Substitutions in an antibody Fv against an Aquificota J domain-containing protein

Target, a J domain-containing protein from an Aquificota bacterium (possibly a single domain of it): MKYSEFIEAVELLGVPPGTSLEGVKEVYRRRVKEGNYRDLAELNRAYRLVVEFCSHYPFGFSKEEFYKAFPEEAVRDGFYNHPLWEGG

Starting Fv, with heavy (H:) and light (L:) chains each numbered sequentially: VH: QVQLVQSGAEVKKPGASVKVSCKASGYTFLDFPLHWVRQAPGQGLEYMGWIFPDDGDTNYAQKFQGRVTMTRDTSISTVYMEVRRLRSDDTAVYYCATFDDYGMVWGQGTLVTVSS VL: DIVMTQSPSSLSASVGDRVTITCRASQNIGNSLHWYQHEPGKAPKLLIYAADKLAGGVTSRFSGSGSGTDFTLTISTLQPEDFATYYCLQVHSSPLTFGGGTKVDIK

Predicted complex (target, then binder):
């Protein structure tokens, strides 16, 4: 997969930055159900490329990544006045 | 590798129901819809609809709406397709398939014969 | 639904013949068309995907052409193993729809 193919797939599928893998799947299902596509084969290919990217993504399992996934936990932990996003 | 293995042939009477299973192996089962297609004797291939295995959501081609129900059991990576109120023109080989970049990966087919 | 009109419905040919099969879509489907070879009782075998791309392991005697609404499958030199039924499948929009099929018989 080339980056140009990947970014076209993201744009075609219509998933904004910050979309989780579950969000990607939800967007795809909704578009298929509603017939919201010019070409189903294009949509299927775009979805497959984005899911492939997500499947190869190496997680750091850092505190910052955890709070990005669960931002309510960052809000709760912020009661101790410790900004967790300083390094990022 | 995606592999789809279907249940065996069935003989039914008009008015009965049939439930065909399709067991998938491979990671892509949960991420993509599984499709059902049939072929009646002497006829062409006919698309029936799809199911998303992860949430069980379905879409049926208009001809089959109201008579076909697709379900799944994610614990054994299996999808089921049920046809109710069988008629003689439901006699066909039924295939499950999953879609990839190059077309469909197909199950081996299940012959359902409807006769009095 | 997109209607796929496939012709001819059947043909008789000899080994060595050039065979041409057509599909016409009821609306523009771009290149979102596959060709399948099918023997009853077996799973369909993909020959051509995306209108003109040869599937892996398929002999180069098969070729596809067309885009939009008019599509052609060609077998350049018919062989004994090519006597089967051929289907086009549109994968542009749901529901997916097949052409009516073309049975190729021994003359």
């Amino acid at each position: 997969m080339k980056y140009s193919e990947f970014i076209e797939a993201v744009e075609l599928l219509g998933v904004p930055p910050g979309t989780s893998l579950e969000g990607v799947k939800e967007v795809y299902r909704r578009r298929v159900k509603e017939g919201n596509y010019r070409d189903l084969a294009e949509l299927n290919r775009a979805y497959r490329l984005v899911v492939e990217f997500c499947s190869h993504y190496p997680f750091g399992f850092s505190k910052e990544e955890f709070y990005k996934a669960f931002p309510e936990e960052a809000v709760r932990d912020g009661f101790y006045n410790h900004p967790l996003w300083e390094g990022g | 590798q995606v592999q789809l293995v279907q249940s065996g042939a069935e003989v039914k009477k008009p008015g009965a129901s049939v439930k065909v299973s399709c067991k998938a192996s491979g990671y892509t089962f949960l991420d993509f819809p599984l499709h059902w297609v049939r072929q009646a004797p002497g006829q062409g291939l006919e698309y029936m609809g799809w199911i998303f295995p992860d949430d069980g959501d379905t879409n049926y081609a208009q001809k089959f709406q109201g008579r076909v129900t697709m379900t799944r059991d994610t614990s054994i990576s299996t999808v089921y397709m049920e046809v109710r109120r069988l008629r003689s023109d439901d006699t066909a080989v039924y295939y499950c398939a999953t879609f990839d970049d190059y077309g469909m990966v197909w199950g081996q087919g299940t012959l359902v014969t409807v006769s009095s | 639904d997109i209607v796929m009109t496939q012709s001819p419905s059947s043909l008789s040919a000899s080994v060595g013949d050039r065979v041409t099969i057509t599909c016409r879509a009821s609306q523009n489907i771009g290149n979102s068309l596959h060709w399948y070879q099918h023997e009853p009782g077996k799973a369909p075998k993909l020959l051509i995907y995306a209108a003109d791309k040869l599937a892996g392991g398929v002999t180069s005697r098969f070729s596809g052409s067309g885009s939009g609404t008019d599509f052609t499958l060609t077998i350049s030199t018919l062989q004994p193993e090519d006597f089967a039924t051929y289907y086009c499948l549109q994968v542009h929009s749901s529901p997916l729809t097949f052409g009516g099929g073309t049975k190729v018989d021994i003359k």

All structures and effects on binding described here come from computational prediction, not from laboratory tests.

Round 1. H:Y27→K/L:S32→D is made on the starting design, which serves as the template, the best design so far. H:Y27 in CDR-H1 has no stable contact with the target, while L:S32 in CDR-L1 hydrogen bonds to target D39. The variant is predicted to keep about the affinity of the template and is not carried forward. Its placement on the target is uncertain, so the new contacts are unknown. An aspartate next to D39 might be expected to repel it, but no net penalty appears, and the two substitutions cannot be judged separately.

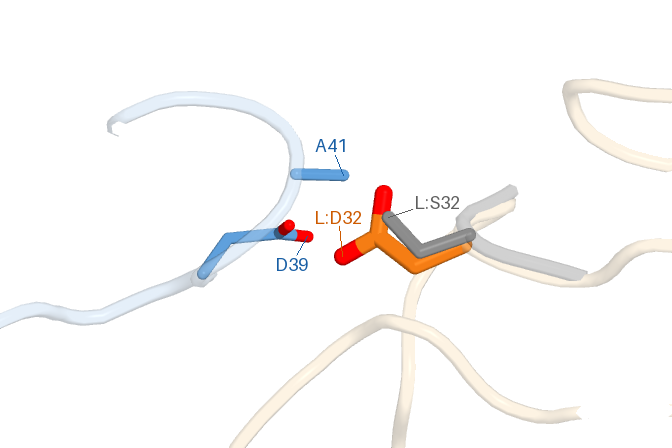
L:S32→D near target D39 and A41, with the variant overlaid on the template's pose, the old side chain in gray, the new one in orange and target residues in blue. These views use one predicted model apiece and draw its polar contacts as dashes; the discussion ignores those that don't recur across predictions.

Round 2. H:F32→D replaces a CDR-H1 ring that rests against Y47 and R48 on a target helix. Here the substitution lowers predicted binding, and the template stays. The model cannot place the variant reliably. Although aspartate could in principle pair with R48, it probably cannot replace the broad nonpolar face that phenylalanine offers to a tyrosine ring and an arginine stem.

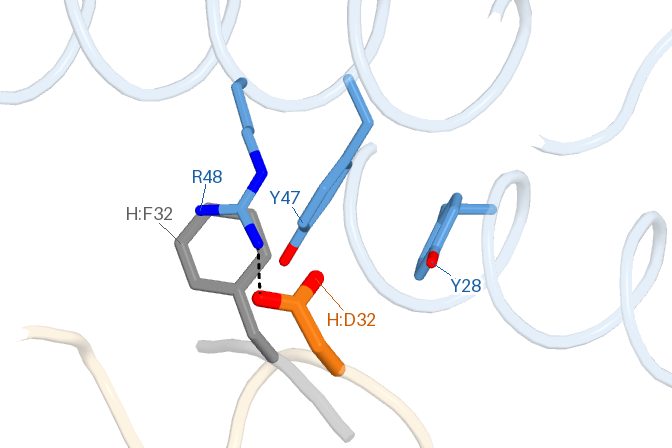
H:F32→D with target Y28, Y47 and R48.

Round 3. L:I29→S changes a CDR-L1 residue that only grazes target D39. Bearing this substitution, the binder is expected to bind with roughly unchanged strength, so the template is kept. Serine grazes D39 just as isoleucine does. The position seems too peripheral for its size or polarity to matter much to the interface.

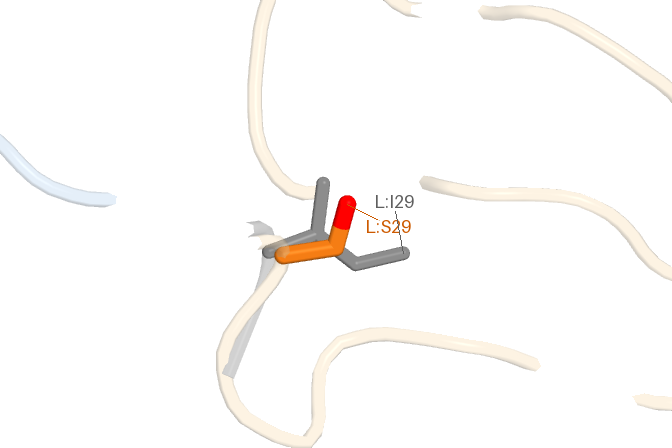
L:I29→S, with no target residue close enough to be drawn.

Round 4. L:H92→K/L:S94→D alters CDR-L3. L:H92 hydrogen bonds to the backbone of target R38, lies against D39 and makes a backbone-to-backbone hydrogen bond with L40, while L:S94 brushes target Y37 and L40. The predicted verdict on the pair is neutral for binding, and it is not adopted. L:K92 leans on R38 without the histidine's hydrogen bonds, and L:D94 brushes only Y37. Meanwhile L:V91 takes up a backbone bond with L40, and L:S32 settles against D39. These gains by neighbors may offset what position 92 gives up.

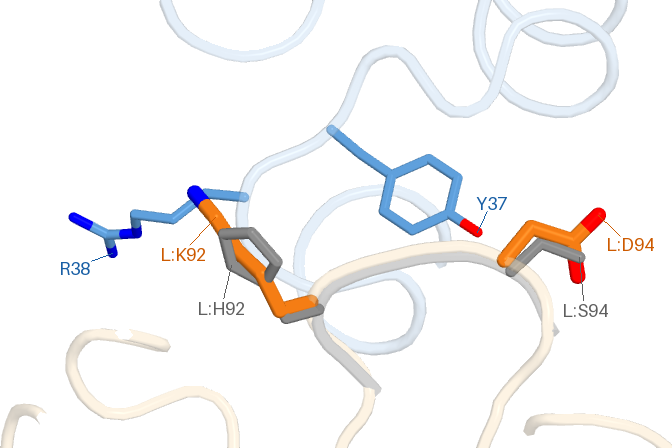
L:H92→K/L:S94→D with target Y37 and R38, the template overlaid on the variant's pose.

Round 5. H:Y27→V/L:H92→K combines a change at a tyrosine that has no lasting target contact with a change at the histidine that meets target R38, D39 and L40. This variant is predicted to hold roughly the template's affinity and is set aside. Its pose is too uncertain to show new contacts. Lysine at L:92 has now appeared in two neutral pairs, which suggests that the histidine is replaceable.

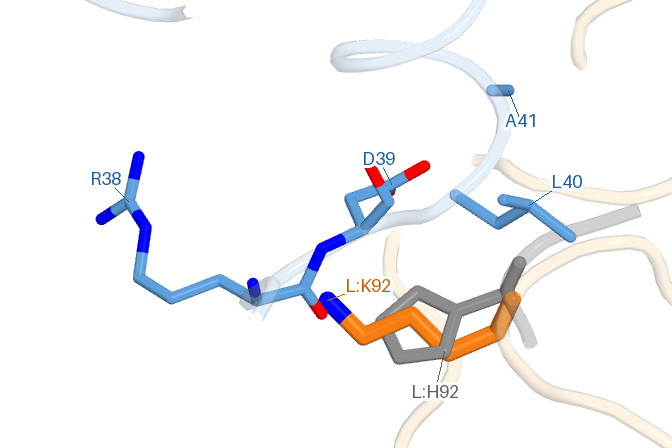
L:H92→K with target R38, D39, L40 and A41, the variant overlaid on the template's pose.

Round 6. L:L96→M swaps a CDR-L3 leucine that makes only faint contact with target L40. Here the substitution keeps modelled binding about steady, and the template remains. No dependable pose emerges for the variant. Methionine is nonpolar and similar in size to leucine, so it may serve equally well beside L40.

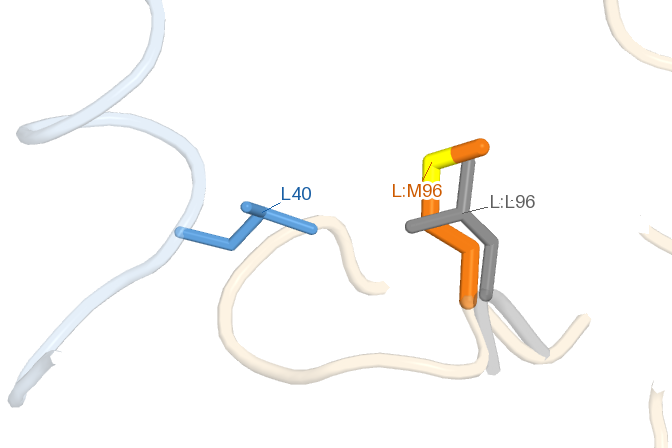
L:L96→M with target L40, the variant overlaid on the template's pose.

Round 7. H:Y27→R is made alone, at the CDR-H1 position where tyrosine does not consistently reach the target. With this substitution, the binder is predicted to bind about as strongly as before, and the template is unchanged. Arginine finds no stable partner either. Together with the lysine and valine variants, this suggests that H:27 lies outside the working interface.

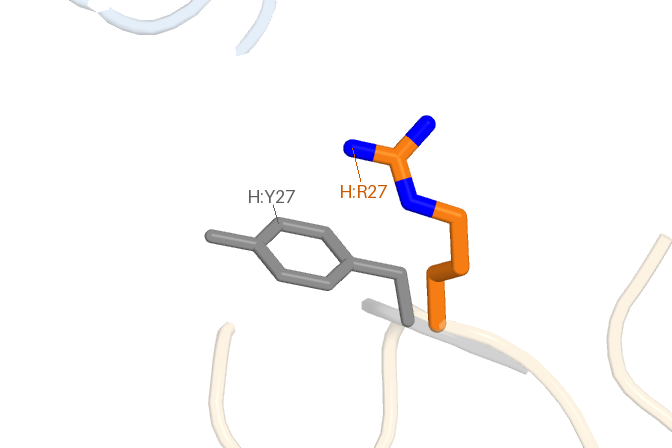
H:Y27→R, the template overlaid on the variant's pose, with no target residue near enough to be drawn.

Round 8. H:F52→Y adds a hydroxyl to the CDR-H2 ring that sits against Y28 and R29 on a target helix. The change is computed to be destabilizing for binding and is dropped. The variant has no trustworthy pose, so the cause can only be inferred. The site may be too tight for a longer side chain, or it may bury the hydroxyl without a hydrogen-bonding partner.

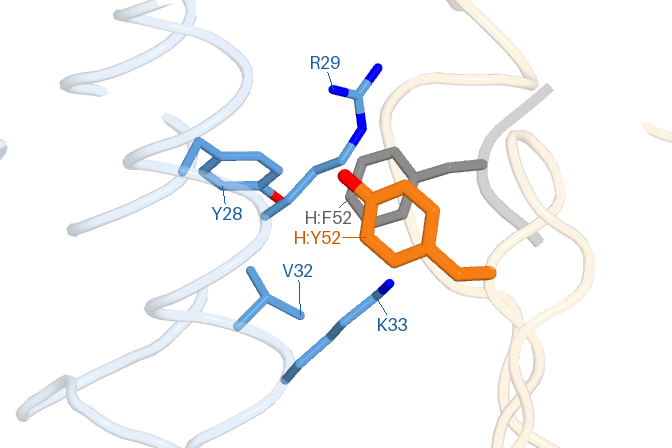
H:F52→Y with target Y28, R29, V32 and K33.

Round 9. H:F52→L puts an aliphatic side chain in place of the same ring against target Y28 and R29. The variant is predicted to gain affinity and becomes the template. H:L52 gives up Y28 and lies against R29 and K33, whose long hydrocarbon stems suit a nonpolar partner. Elsewhere, H:D31 gains a hydrogen bond and close contact with target Y47, and H:D101 comes to rest on target R45. Since tyrosine does worse and leucine better, a compact nonpolar residue here probably lets the heavy chain seat more closely.

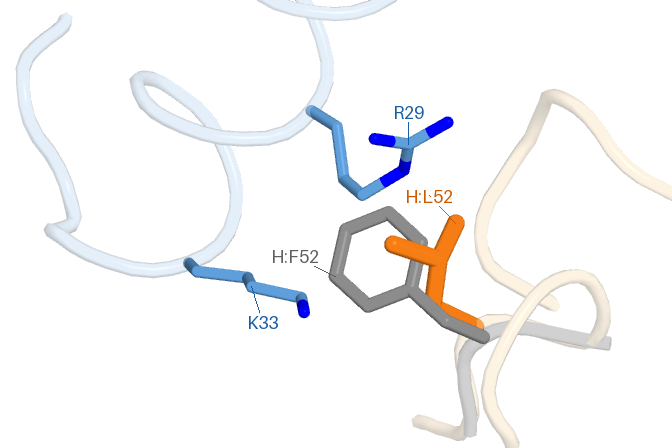
H:F52→L with target R29 and K33, the template overlaid on the variant's pose.

Round 10. H:P33→L/L:H92→Y changes both chains. H:P33 in CDR-H1 skims target Y28 and V32, and in the current template L:H92 lies against target R38 and hydrogen bonds to its backbone. Here the pair raises predicted binding, and both substitutions are carried forward. H:L33 makes firm nonpolar contact with V32. L:Y92 rests on R38 and bonds to it backbone to backbone, and L:S94 gains contact with target Y37. Leucine plausibly fills space that proline leaves open, and an aromatic ring suits an arginine neighbor, but neither substitution is tested alone, so the credit cannot be assigned.

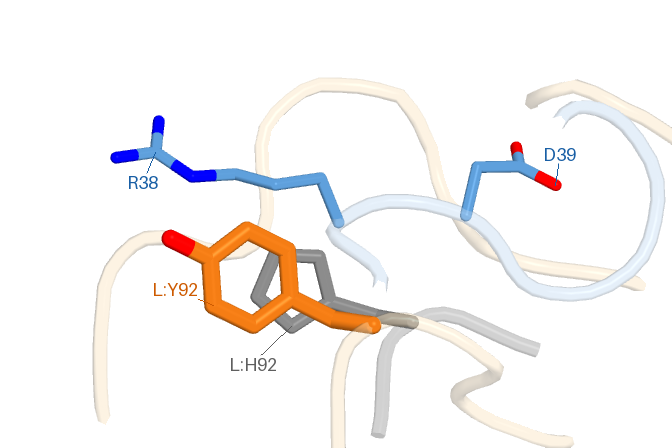
L:H92→Y with target R38 and D39.

Round 11. L:S32→T adds a methyl group to a serine that now hydrogen bonds to both target D39 and the backbone of R38, while nestling against D39. Bearing this substitution, the binder is predicted to bind far less strongly, and the template stands. Threonine still touches D39 but makes none of the serine's hydrogen bonds, and H:D100 loses a backbone hydrogen bond to target R48. The branch at the β-carbon probably keeps the hydroxyl from pointing into the target loop.

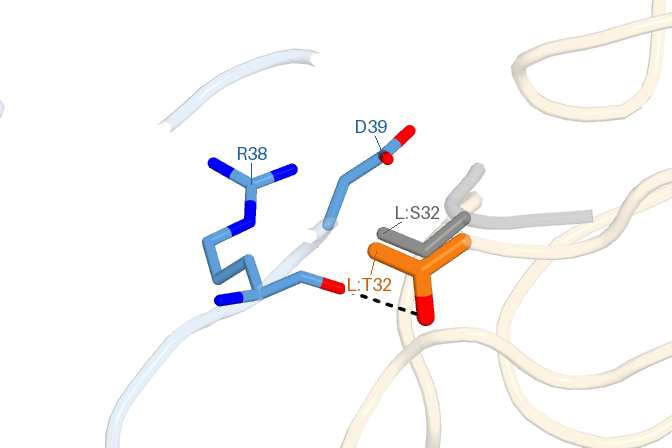
L:S32→T with target R38 and D39.

Round 12. H:F32→L replaces the ring that, in this template, is surrounded by target Y28, N44, Y47 and R48. The predicted verdict is strongly destabilizing for binding, and the substitution is not kept. The model gives no reliable placement for the variant. With both aspartate and leucine losing here, nonpolar character alone appears insufficient, and the site likely needs the size and flat shape of the ring.

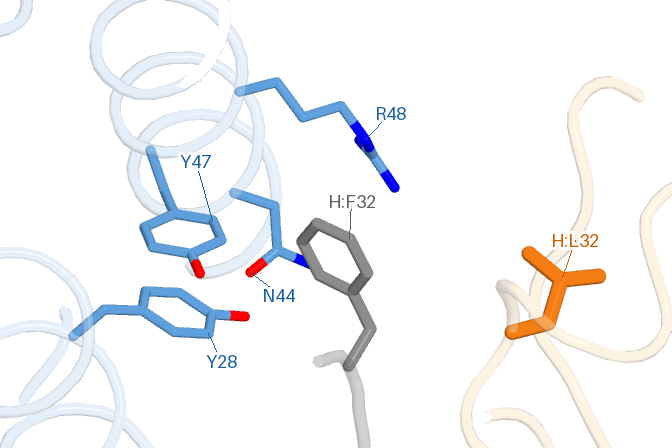
H:F32→L with target Y28, N44, Y47 and R48, the variant overlaid on the template's pose.

Round 13. H:H35→V changes a residue at the end of CDR-H1 that has only marginal contact with target L40. The variant is predicted to lose much of its affinity, so the template is retained. Its pose is uncertain, and so slight a contact does not explain the loss. This position commonly lies near the junction of the heavy and light domains, so histidine may support the shape of the binding site.

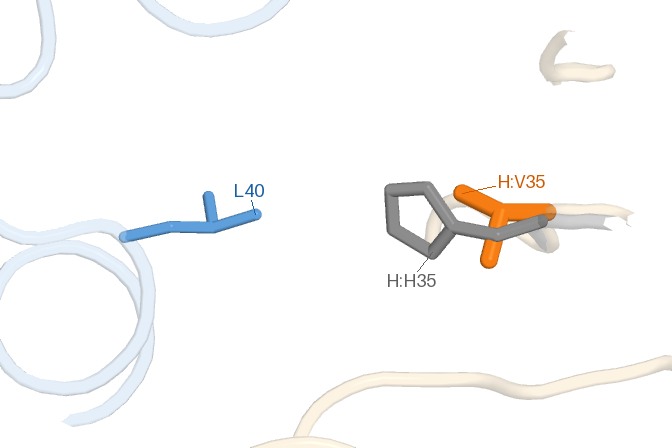
H:H35→V with target L40, the variant overlaid on the template's pose.

Round 14. H:D31→L removes a charge from CDR-H1. The aspartate forms a salt bridge with target K25 in the starting design, but in the current template it hydrogen bonds to target Y47 and lies against it. Here the substitution raises predicted binding, and the variant becomes the template. H:L31 keeps the contact with Y47 without the hydrogen bond, and L:L96 closes onto target L40. H:F99 and H:D100 lose their backbone hydrogen bonds to target R48, and L:V91 loses contact with D39. Leucine probably covers the tyrosine ring better, and with less cost in shedding water, by enough to outweigh those losses.

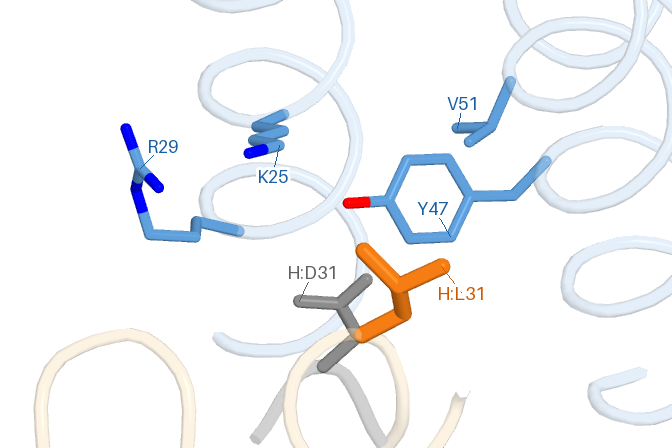
H:D31→L with target K25, R29, Y47 and V51.

Round 15. H:D101→N neutralizes a CDR-H3 residue that rests on target R45 and forms a salt bridge with R48. With this substitution, the binder is expected to bind with essentially unchanged strength, and the template keeps its aspartate. Asparagine still rests on R45 and hydrogen bonds to R48. H:F99 regains its backbone bond to R48 and contacts target N44, while H:L31 reaches target K25. The charge seems dispensable when a similarly shaped polar group and these added contacts take its place.

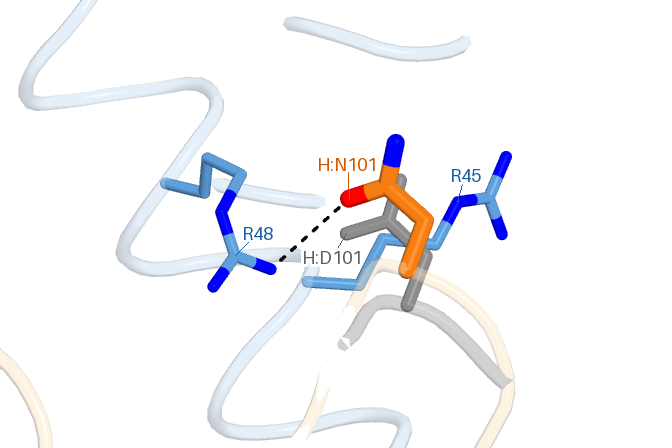
H:D101→N with target R45 and R48.

Round 16. L:S32→V puts a nonpolar residue in place of the serine that sits against target D39 and hydrogen bonds to it and to the R38 backbone. The change is computed to be strongly destabilizing for binding and is not adopted. Valine touches R38 and D39 but cannot make the serine's hydrogen bonds. CDR-L3 also loses backbone pairing with the target, at L:V91 with L40, L:Y92 with R38 and L:S94 with G35. Valine and threonine both branch at the β-carbon and both lose heavily, which points to crowding. The unbranched aspartate of round 1 shows no such penalty, though it comes with a second substitution and an earlier template.

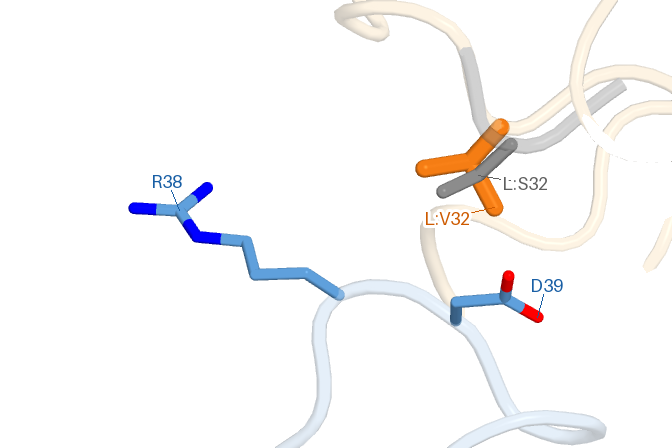
L:S32→V with target R38 and D39.

The best design is the round 14 template, H:D31→L/H:P33→L/H:F52→L/L:H92→Y. It is predicted to bind far better than the starting design, and its interface is modelled with confidence.

Final Fv: VH: QVQLVQSGAEVKKPGASVKVSCKASGYTFLLFLLHWVRQAPGQGLEYMGWILPDDGDTNYAQKFQGRVTMTRDTSISTVYMEVRRLRSDDTAVYYCATFDDYGMVWGQGTLVTVSS VL: DIVMTQSPSSLSASVGDRVTITCRASQNIGNSLHWYQHEPGKAPKLLIYAADKLAGGVTSRFSGSGSGTDFTLTISTLQPEDFATYYCLQVYSSPLTFGGGTKVDIK

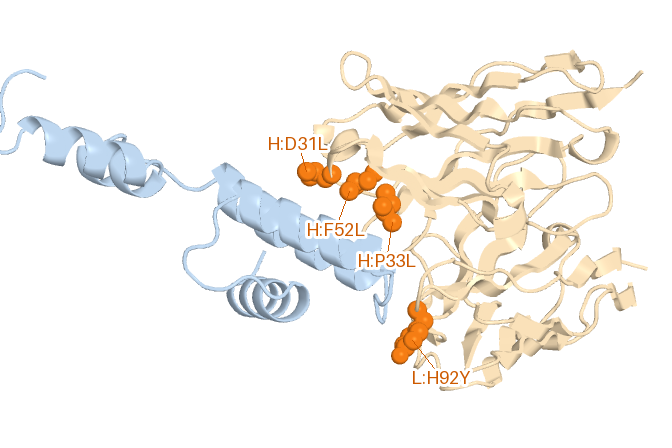
The whole final complex, with the target in pale blue, the binder in pale orange and the side chains that differ from the start as orange spheres.

Against the target's helices, the predictions favor nonpolar heavy-chain side chains of well-matched shape. These are phenylalanine at H:32 among target N44, Y47 and R48, leucine at H:31 on Y47, and leucine at H:52 along R29. Leucine at H:33 on V32 is favored as part of a pair with L:Y92. Acidic residues meet the target's basic ones, with H:D54 bridging to R29, H:D55 and H:D57 to K33, and H:D101 to R48. Of these only H:101 is varied, and asparagine serves about as well there. H:W50 on target K33 and H:F99 on L40 and A41 also contribute contacts but are untested.

Along the target loop from G35 to D39 and the adjoining L40, the predictions favor a small hydrogen-bonding serine at L:32, together with backbone pairing from L:V91, L:Y92 and L:S94 and a nonpolar residue at L:96. The substitutions tried at H:27 and L:29 make little difference. The predictions disfavor β-branched residues at L:32, aspartate or leucine in place of the H:32 ring, tyrosine at H:52, and valine in place of H:H35, even though that histidine hardly meets the target.